# Designing a minibinder for a pyrimidine dimer DNA glycosylase

The target is pyrimidine dimer DNA glycosylase/DNA-(apurinic or apyrimidinic site) lyase.

Target sequence: MRLWHKDLIDVLPRQQLLAQWRELCSIYSKEDRHILINFIYDYPPNHFYTYSLLVIDEMRKRGYKISESSYKRFTDYFQNRKFKKINIQTLYNNKMNDRYLYQCYHNLQEKYDCNSIKEFEWALIENKLKEKITVTEK

Starting binder sequence: QKLSLKEILDKIFKAMKKLMEKELERLLKRAGDGSELEKKFKKAYFAAMNPFAKALMEIADKLENAEEDEDDDEEKKKHQ

The predicted pose of the binder on its target:
Amino acid sequence: MRLWHKDLIDVLPRQQLLAQWRELCSIYSKEDRHILINFIYDYPPNHFYTYSLLVIDEMRKRGYKISESSYKRFTDYFQNRKFKKINIQTLYNNKMNDRYLYQCYHNLQEKYDCNSIKEFEWALIENKLKEKITVTEK
Amino acid sequence: QKLSLKEILDKIFKAMKKLMEKELERLLKRAGDGSELEKKFKKAYFAAMNPFAKALMEIADKLENAEEDEDDDEEKKKHQ
């Protein structure tokens, strides 16, 4: 159980994106505590709200179904829908740094090495990292 | 030997990638190491390959989405 780096959400293979939504729904329902996700409780709630929207928006862009019951869990968790979205550059910025990005990238690489991720899916992940490195220049 | 559609798309991508890499190698040999042409050829390679990978992923998603719609319809009939 983990939150994938914010910059990888739009290139996650189908299985990883669907699994990410299931993990978020588990948190909405029972406030799961896990060593890899507990950091979400150290940030203002608008970080988790914004991350949730990244996942939801990407699923909708791909035509993946979000059941009414799962969406209700999301909205109920954030009782008042007035949470202010934050800039993606600020979203979990201390946690989701470049080191975290490479940790996530190498985790996806293990799945590619085991043929769980196909070559065309992996190419998108690789290109995302190349774009990220080129833009930041350091 | 029945290949899933996703496996067929992956074979298509691998074949195209192999062809494009061969052409890139040929061009890089003529350009010379560290040249402006080398940089341009690599940029053109990525500009071609990334949209192709994205298109294949979108095709795979559309087909899997259509299968899920059919399964959901059967599930609704069972619960009605």
């Amino acid at each position: 159980m983990r939150l994938w780096h914010k910059d990888l959400i739009d290139v996650l293979p189908r299985q990883q994106l669907l699994a990410q939504w299931r993990e978020l729904c588990s948190i909405y329902s029972k406030e799961d505590r896990h060593i890899l996700i507990n950091f979400i409780y150290d940030y203002p709630p608008n970080h988790f709200y914004t991350y949730s929207l990244l996942v939801i928006d990407e699923m909708r862009k791909r035509g993946y179904k979000i059941s009414e019951s799962s969406y209700k869990r999301f909205t109920d968790y954030f009782q008042n829908r007035k949470f202010k979205k934050i800039n993606i550059q600020t979203l979990y910025n201390n946690k989701m740094n470049d080191r975290y990005l490479y940790q996530c990238y190498h985790n996806l690489q293990e799945k590619y090495d085991c043929n769980s991720i196909k070559e065309f899916e992996w190419a998108l992940i690789e290109n995302k990292l190349k774009e990220k490195i080129t833009v930041t220049e350091k | 030997q029945k290949l899933s559609l996703k496996e067929i798309l992956d074979k298509i991508f691998k074949a195209m990638k192999k062809l494009m890499e061969k052409e890139l190698e040929r061009l890089l040999k003529r350009a010379g190491d560290g040249s402006e042409l080398e940089k341009k050829f690599k940029k053109a390679y990525f500009a071609a390959m990334n949209p192709f990978a994205k298109a294949l992923m979108e095709i795979a998603d559309k087909l899997e989405n259509a299968e899920e719609d059919e399964d959901d319809d059967e599930e609704k009939k069972k619960h009605q």

All structures here are computed, and every effect comes from a model's rating of the interface rather than from measurement.

## The edge of helix 1 and the middle of helix 2

The first mutant, K17R in binder helix 1, is predicted to impair binding severely. Arginine keeps the lysine's salt bridge to target E119 and reaches target E126 and A123, but sits near the positive target K130. Elsewhere, salt bridges from binder K6 to target E121 and from binder D61 to target R14 disappear. This mixed exchange does not clearly explain so large a loss, and the starting binder remains the working design.

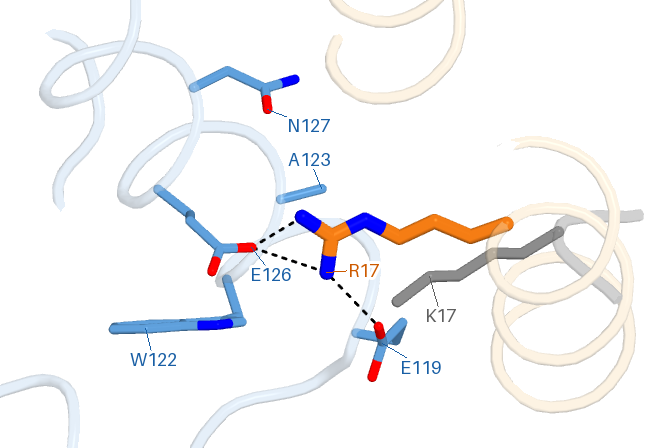
Binder K17R with target E119, W122, A123, E126 and N127; close-ups show the old side chain in gray, the new one in orange and target residues in blue. In every panel, a dashed line is a polar contact in that particular model; a bond that most other predictions lack is treated as absent in the text.

With K17E, M57F and D61W together, predicted binding is greatly reduced. The model cannot place this binder reliably, so only the old contacts offer clues. K17E puts an acid where lysine paired with target E119. In helix 2, M57F stiffens a side chain lying against target P13, F120 and L124, and D61W gives up the groups that bonded to target R14 and Y64. Any of these could contribute.

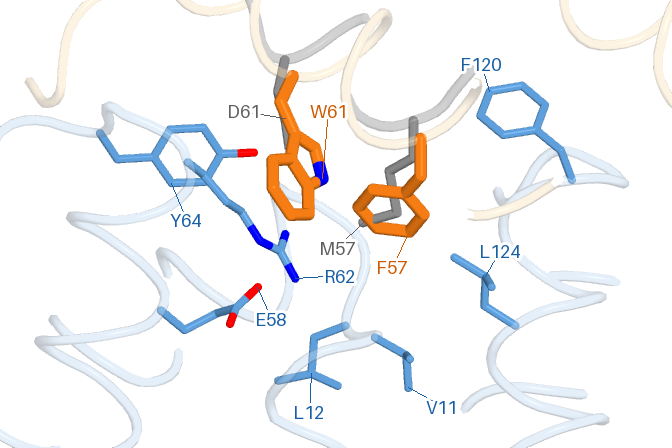
Binder M57F and D61W with target residues including E58, R62, Y64, F120 and L124.

Combining K17R, N50E and E64W is predicted to diminish binding sharply. Binder R17 again pairs with target E119 and E126. Binder E50 only grazes target L124 and N127, losing the asparagine's hydrogen bond to N127, while W64 rests on target R14 without the glutamate's salt bridge. Since K17R alone carries a large penalty, the other mutations cannot be judged here.

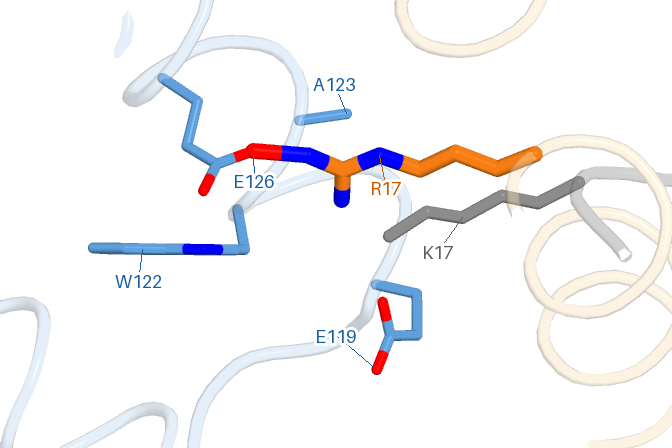
Binder K17R with target E119, W122, A123 and E126.

A53L, in the middle of helix 2, is predicted to impair binding heavily. Alanine lies against target F120 and L124, and leucine adds A123. However, binder L9 loses touch with target F120, and binder D61 loses its salt bridge to target R14. A larger side chain in this close approach may disturb how the helices sit.

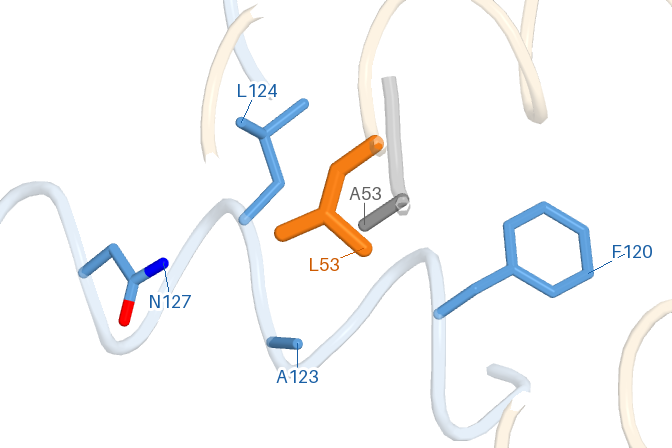
Binder A53L with target F120, A123, L124 and N127.

With N50K, predicted binding is essentially unchanged. Lysine stays against target N127 and trades the hydrogen bond there for a salt bridge to target E131. The exchange appears even, and the working design keeps its asparagine.

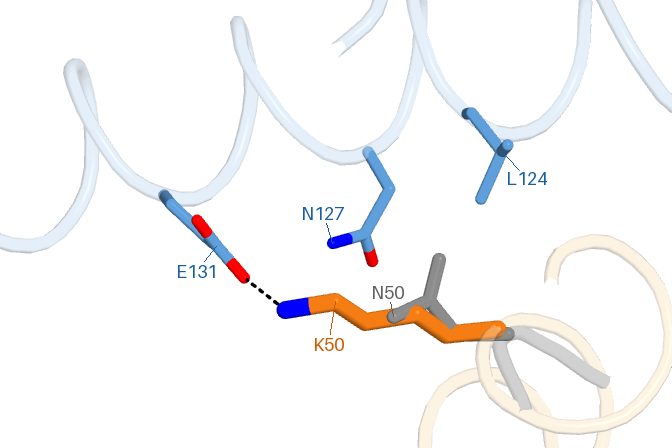
Binder N50K with target L124, N127 and E131.

## Around target F120 and its neighbors

The mutant carrying K2P, L56V and M57R is predicted to improve binding, and it becomes the working design. Binder position 2 makes no lasting target contact before or after, and V56 meets target F120 as leucine did. R57 retains the methionine's contacts with target F120 and L124 while adding a salt bridge to target E58 and a hydrogen bond to the backbone of target D10, although it also lies against the positive target R62. Binder K17 gains a salt bridge to target E126, and binder K6 loses its bridge to target E121. Arginine's long stem and charged tip plausibly suit this border between hydrophobic and polar surface, but no mutant isolates its contribution.

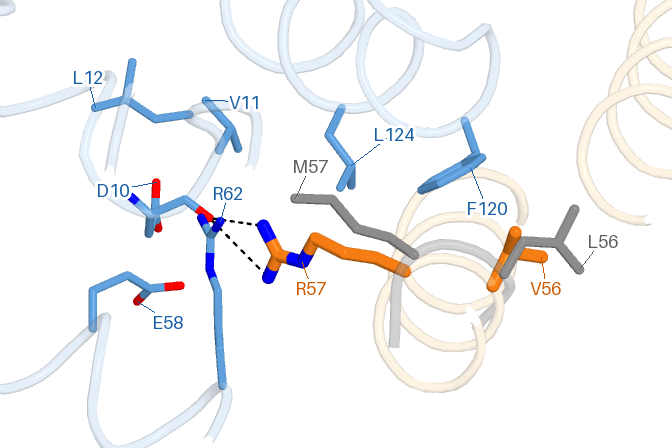
Binder M57R and L56V with target D10, V11, L12, E58, R62, F120 and L124.

Under D10E, F13W and E38K, predicted binding is strongly reduced. Binder D10 hydrogen-bonds to the backbone of target E119 and F120, a typical role for a short acid at the start of a helix. The longer glutamate loses those bonds. W13 covers target E119, F120 and A123 just as phenylalanine did, position 38 stays clear of the target, and binder K17 loses its salt bridge to target E119. The fit of helix 1 seems upset, though the individual effects cannot be separated.

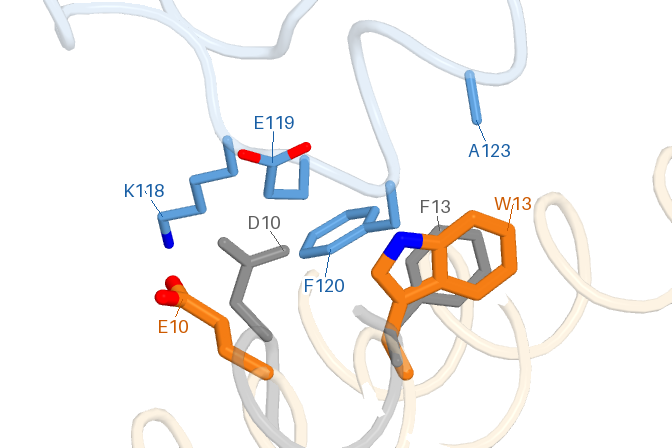
Binder F13W and D10E with target K118, E119, F120 and A123.

D61L, E64Y and H79N together are predicted to diminish binding greatly. Binder L61 touches target R62 and Y64 but cannot reproduce the aspartate's hydrogen bond to Y64 or salt bridge to target R14. Binder Y64 likewise meets target R14 without a charge to pair with it, and N79 just brushes target Q15 and A19. Removing acids from around the target arginine is a likely cost.

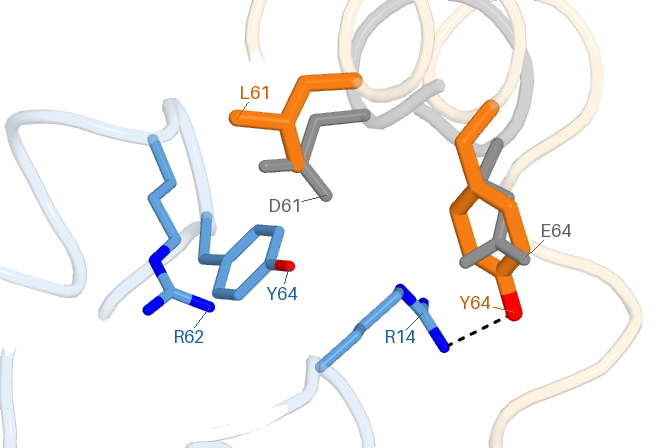
Binder D61L and E64Y with target R14, R62 and Y64.

K14R in helix 1 leaves predicted binding about the same. The binder's arginine preserves the lysine's contact with target E119 and adds a salt bridge, perhaps worth little because binder K17 already pairs with that glutamate. The mutation is not kept.

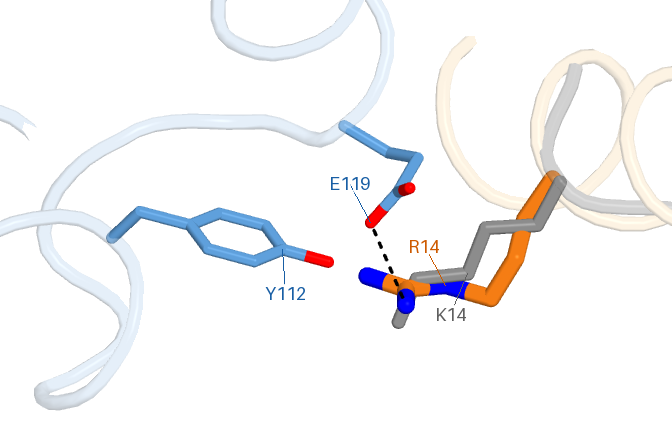
Binder K14R with target Y112 and E119.

The combination F13K, F46L and V56M is predicted to impair binding drastically, and no trustworthy arrangement of the complex emerges. In the working design, binder F13 covers target E119, F120 and A123, F46 covers target N127, K130 and E131, and V56 meets target F120. Losing the aromatic rings, and introducing a charge beside target F120, may undermine the contact surface of both helices.

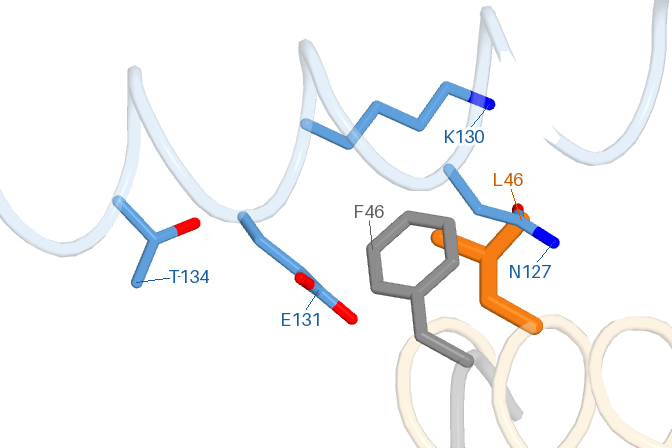
Binder F46L with target N127, K130, E131 and T134.

With D10I, M49K and R57K, predicted binding is again greatly reduced, and the binder's position is too uncertain to read contacts. Isoleucine cannot make the side-chain hydrogen bonds of binder D10. M49K adds charge where methionine only skimmed target N127, and lysine at 57 lacks the broad tip with which arginine engages target E58 and the target D10 backbone. Which change matters most is unresolved.

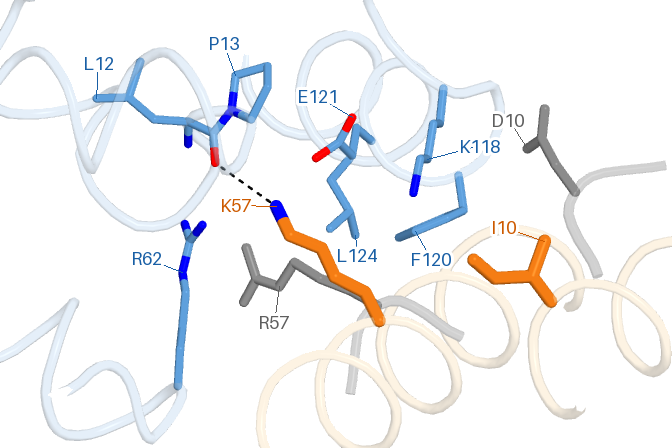
Binder R57K and D10I with target residues including R62, K118, F120 and L124.

## Helix 2 along the target's L124 to T134 stretch

For E7S, N50L and E68Y, predicted binding is roughly unchanged. Binder position 7 only grazes target K118 in either form. L50 replaces the hydrogen bond to target N127 with simple contact, and Y68 gives up a salt bridge to target R14. Neither bond looks essential, and the working design stays as it is.

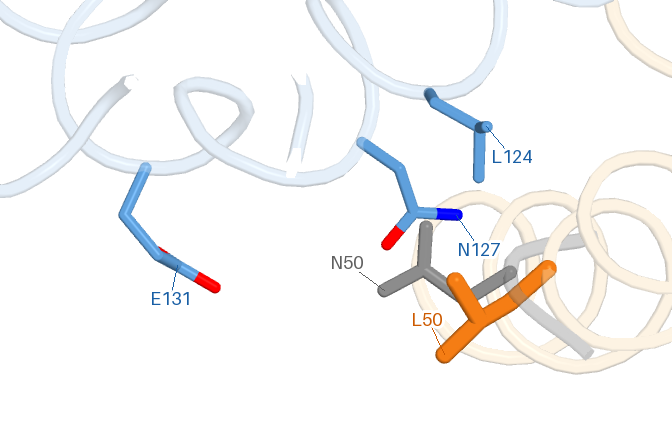
Binder N50L with target L124, N127 and E131.

F46Y, K54F and D61P are jointly predicted to diminish binding severely. Binder Y46 keeps the contacts with target N127, K130 and E131, and F54 touches target L124 as lysine did. P61, however, loses the aspartate's hold on target R14 and Y64, the binder shifts, and binder E64 also leaves target R14. Proline may distort helix 2 as well as removing an acid, although it is not tested alone.

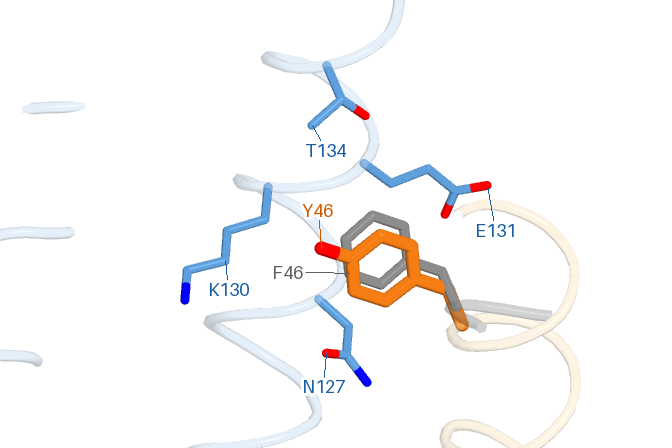
Binder F46Y with target N127, K130, E131 and T134.

K43L is predicted to boost binding and is carried into the working design. The lysine had no persistent target contact, whereas leucine settles against target T134. Binder K39 now reaches T134 too, and binder K17 meets target A123, though binder E21 comes near the similarly charged target E126. A nonpolar side chain probably suits the threonine's methyl group and extends the interface along helix 2.

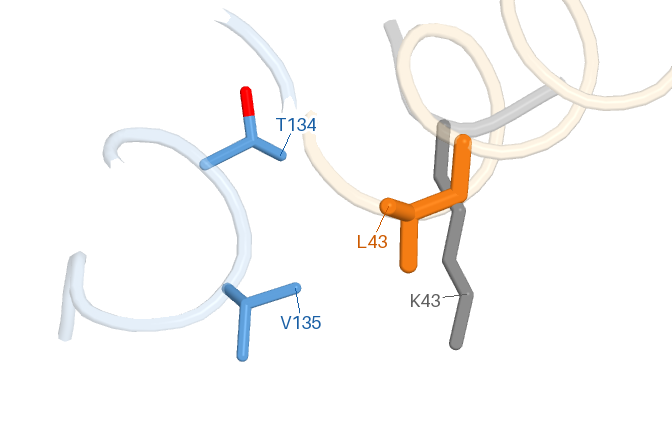
Binder K43L with target T134 and V135.

## The helix 2 tail and other positions on both helices

With H79N alone, predicted binding is effectively unchanged. Neither side chain stays in contact with the target, which suggests that the earlier loss alongside D61L and E64Y arose from one or both of those mutations. H79N is not adopted.

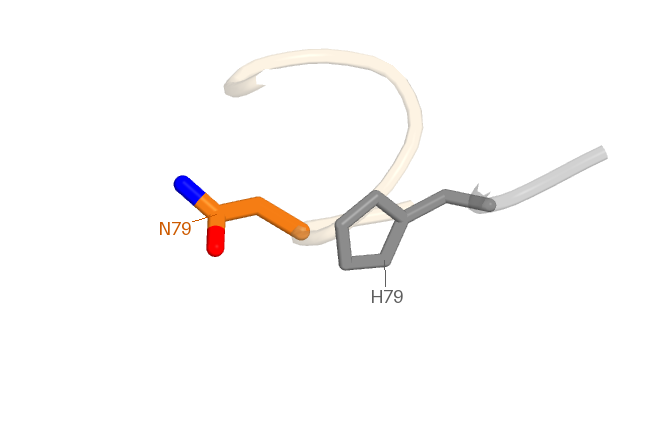
Binder H79N, with the old binder laid onto the new pose and no target residue near enough to draw.

N65Q also leaves predicted binding about level. Asparagine hydrogen-bonds to target R14, while glutamine makes only glancing contact. That bond may be dispensable with binder acids already around the arginine. The working design retains N65.

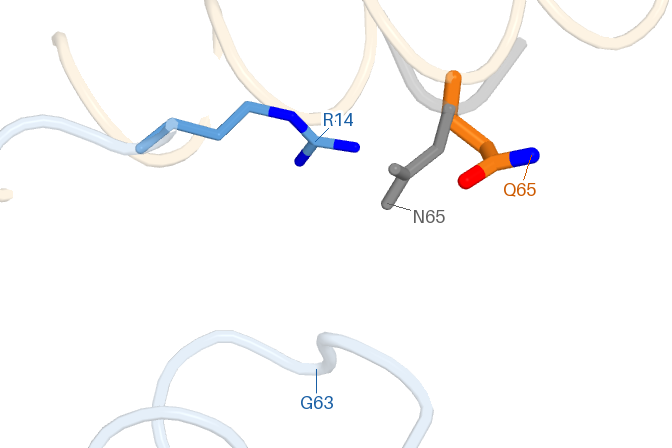
Binder N65Q with target R14 and G63.

A53L with E74D and E75A is predicted to impair binding. Binder positions 74 and 75 remain away from the target. L53 spreads beyond target L124 onto A123 and N127, while binder K6 and D10 lose contact with target K118, and binder D10 loses its hydrogen bond to the target F120 backbone. As with A53L alone, added bulk seems to cost contacts elsewhere.

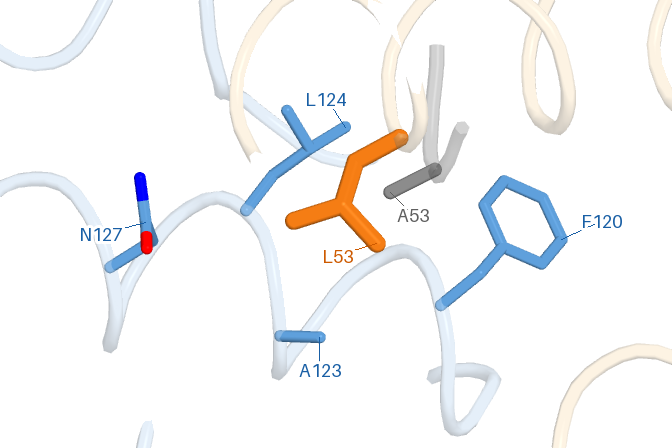
Binder A53L with target F120, A123, L124 and N127.

With L19A, E74D and H79N, predicted binding is largely unchanged. None of these binder positions holds a target contact before or after, and the mutations are not retained.

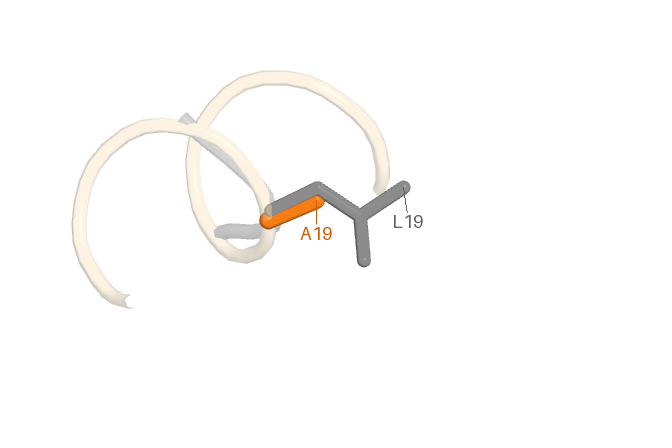
Binder L19A, with no target residue near enough to draw.

## The complete interface

The best design carries K2P, K43L, L56V and M57R. Its predicted binding is greatly improved over the start, and its interface is modelled with confidence.

Final binder sequence: QPLSLKEILDKIFKAMKKLMEKELERLLKRAGDGSELEKKFKLAYFAAMNPFAKAVREIADKLENAEEDEDDDEEKKKHQ

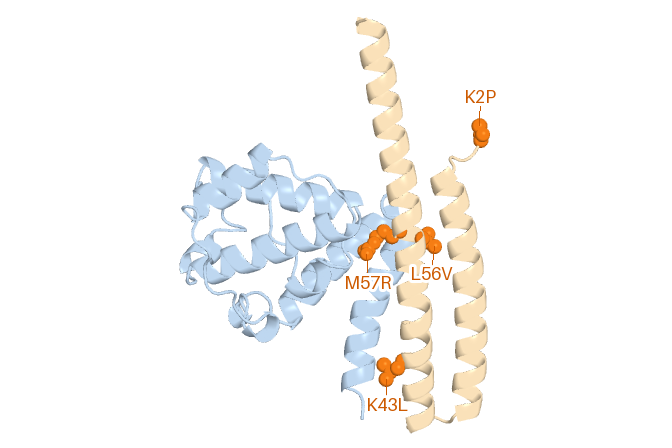
The whole final complex, with the target pale blue, the binder pale orange and side chains that differ from the start as orange spheres.

The predictions favor nonpolar cover along the target helix running from E119 to V135. Binder F13, V56 and A60 gather around target F120, a small A53 sits beside target L124, F46 spans target N127 to E131, and L43 meets target T134.

They also favor polar groups with the right reach: binder D10 for the backbone of target E119 and F120, K17 for target E119 and E126, R57 for target E58 and the target D10 backbone, and acids at 61 and 64 for target R14. Support for most of these choices, polar and nonpolar, comes from contacts and combined mutants. Binder positions 14, 50, 65, 68 and 79 appear more tolerant.

The clearest changes to avoid are arginine at 17 and leucine at 53. Replacing binder D10, F13, F46 or D61 also looks risky, particularly with proline inside helix 2. Against this target, an added contact does not ensure better predicted binding, especially when it displaces contacts elsewhere.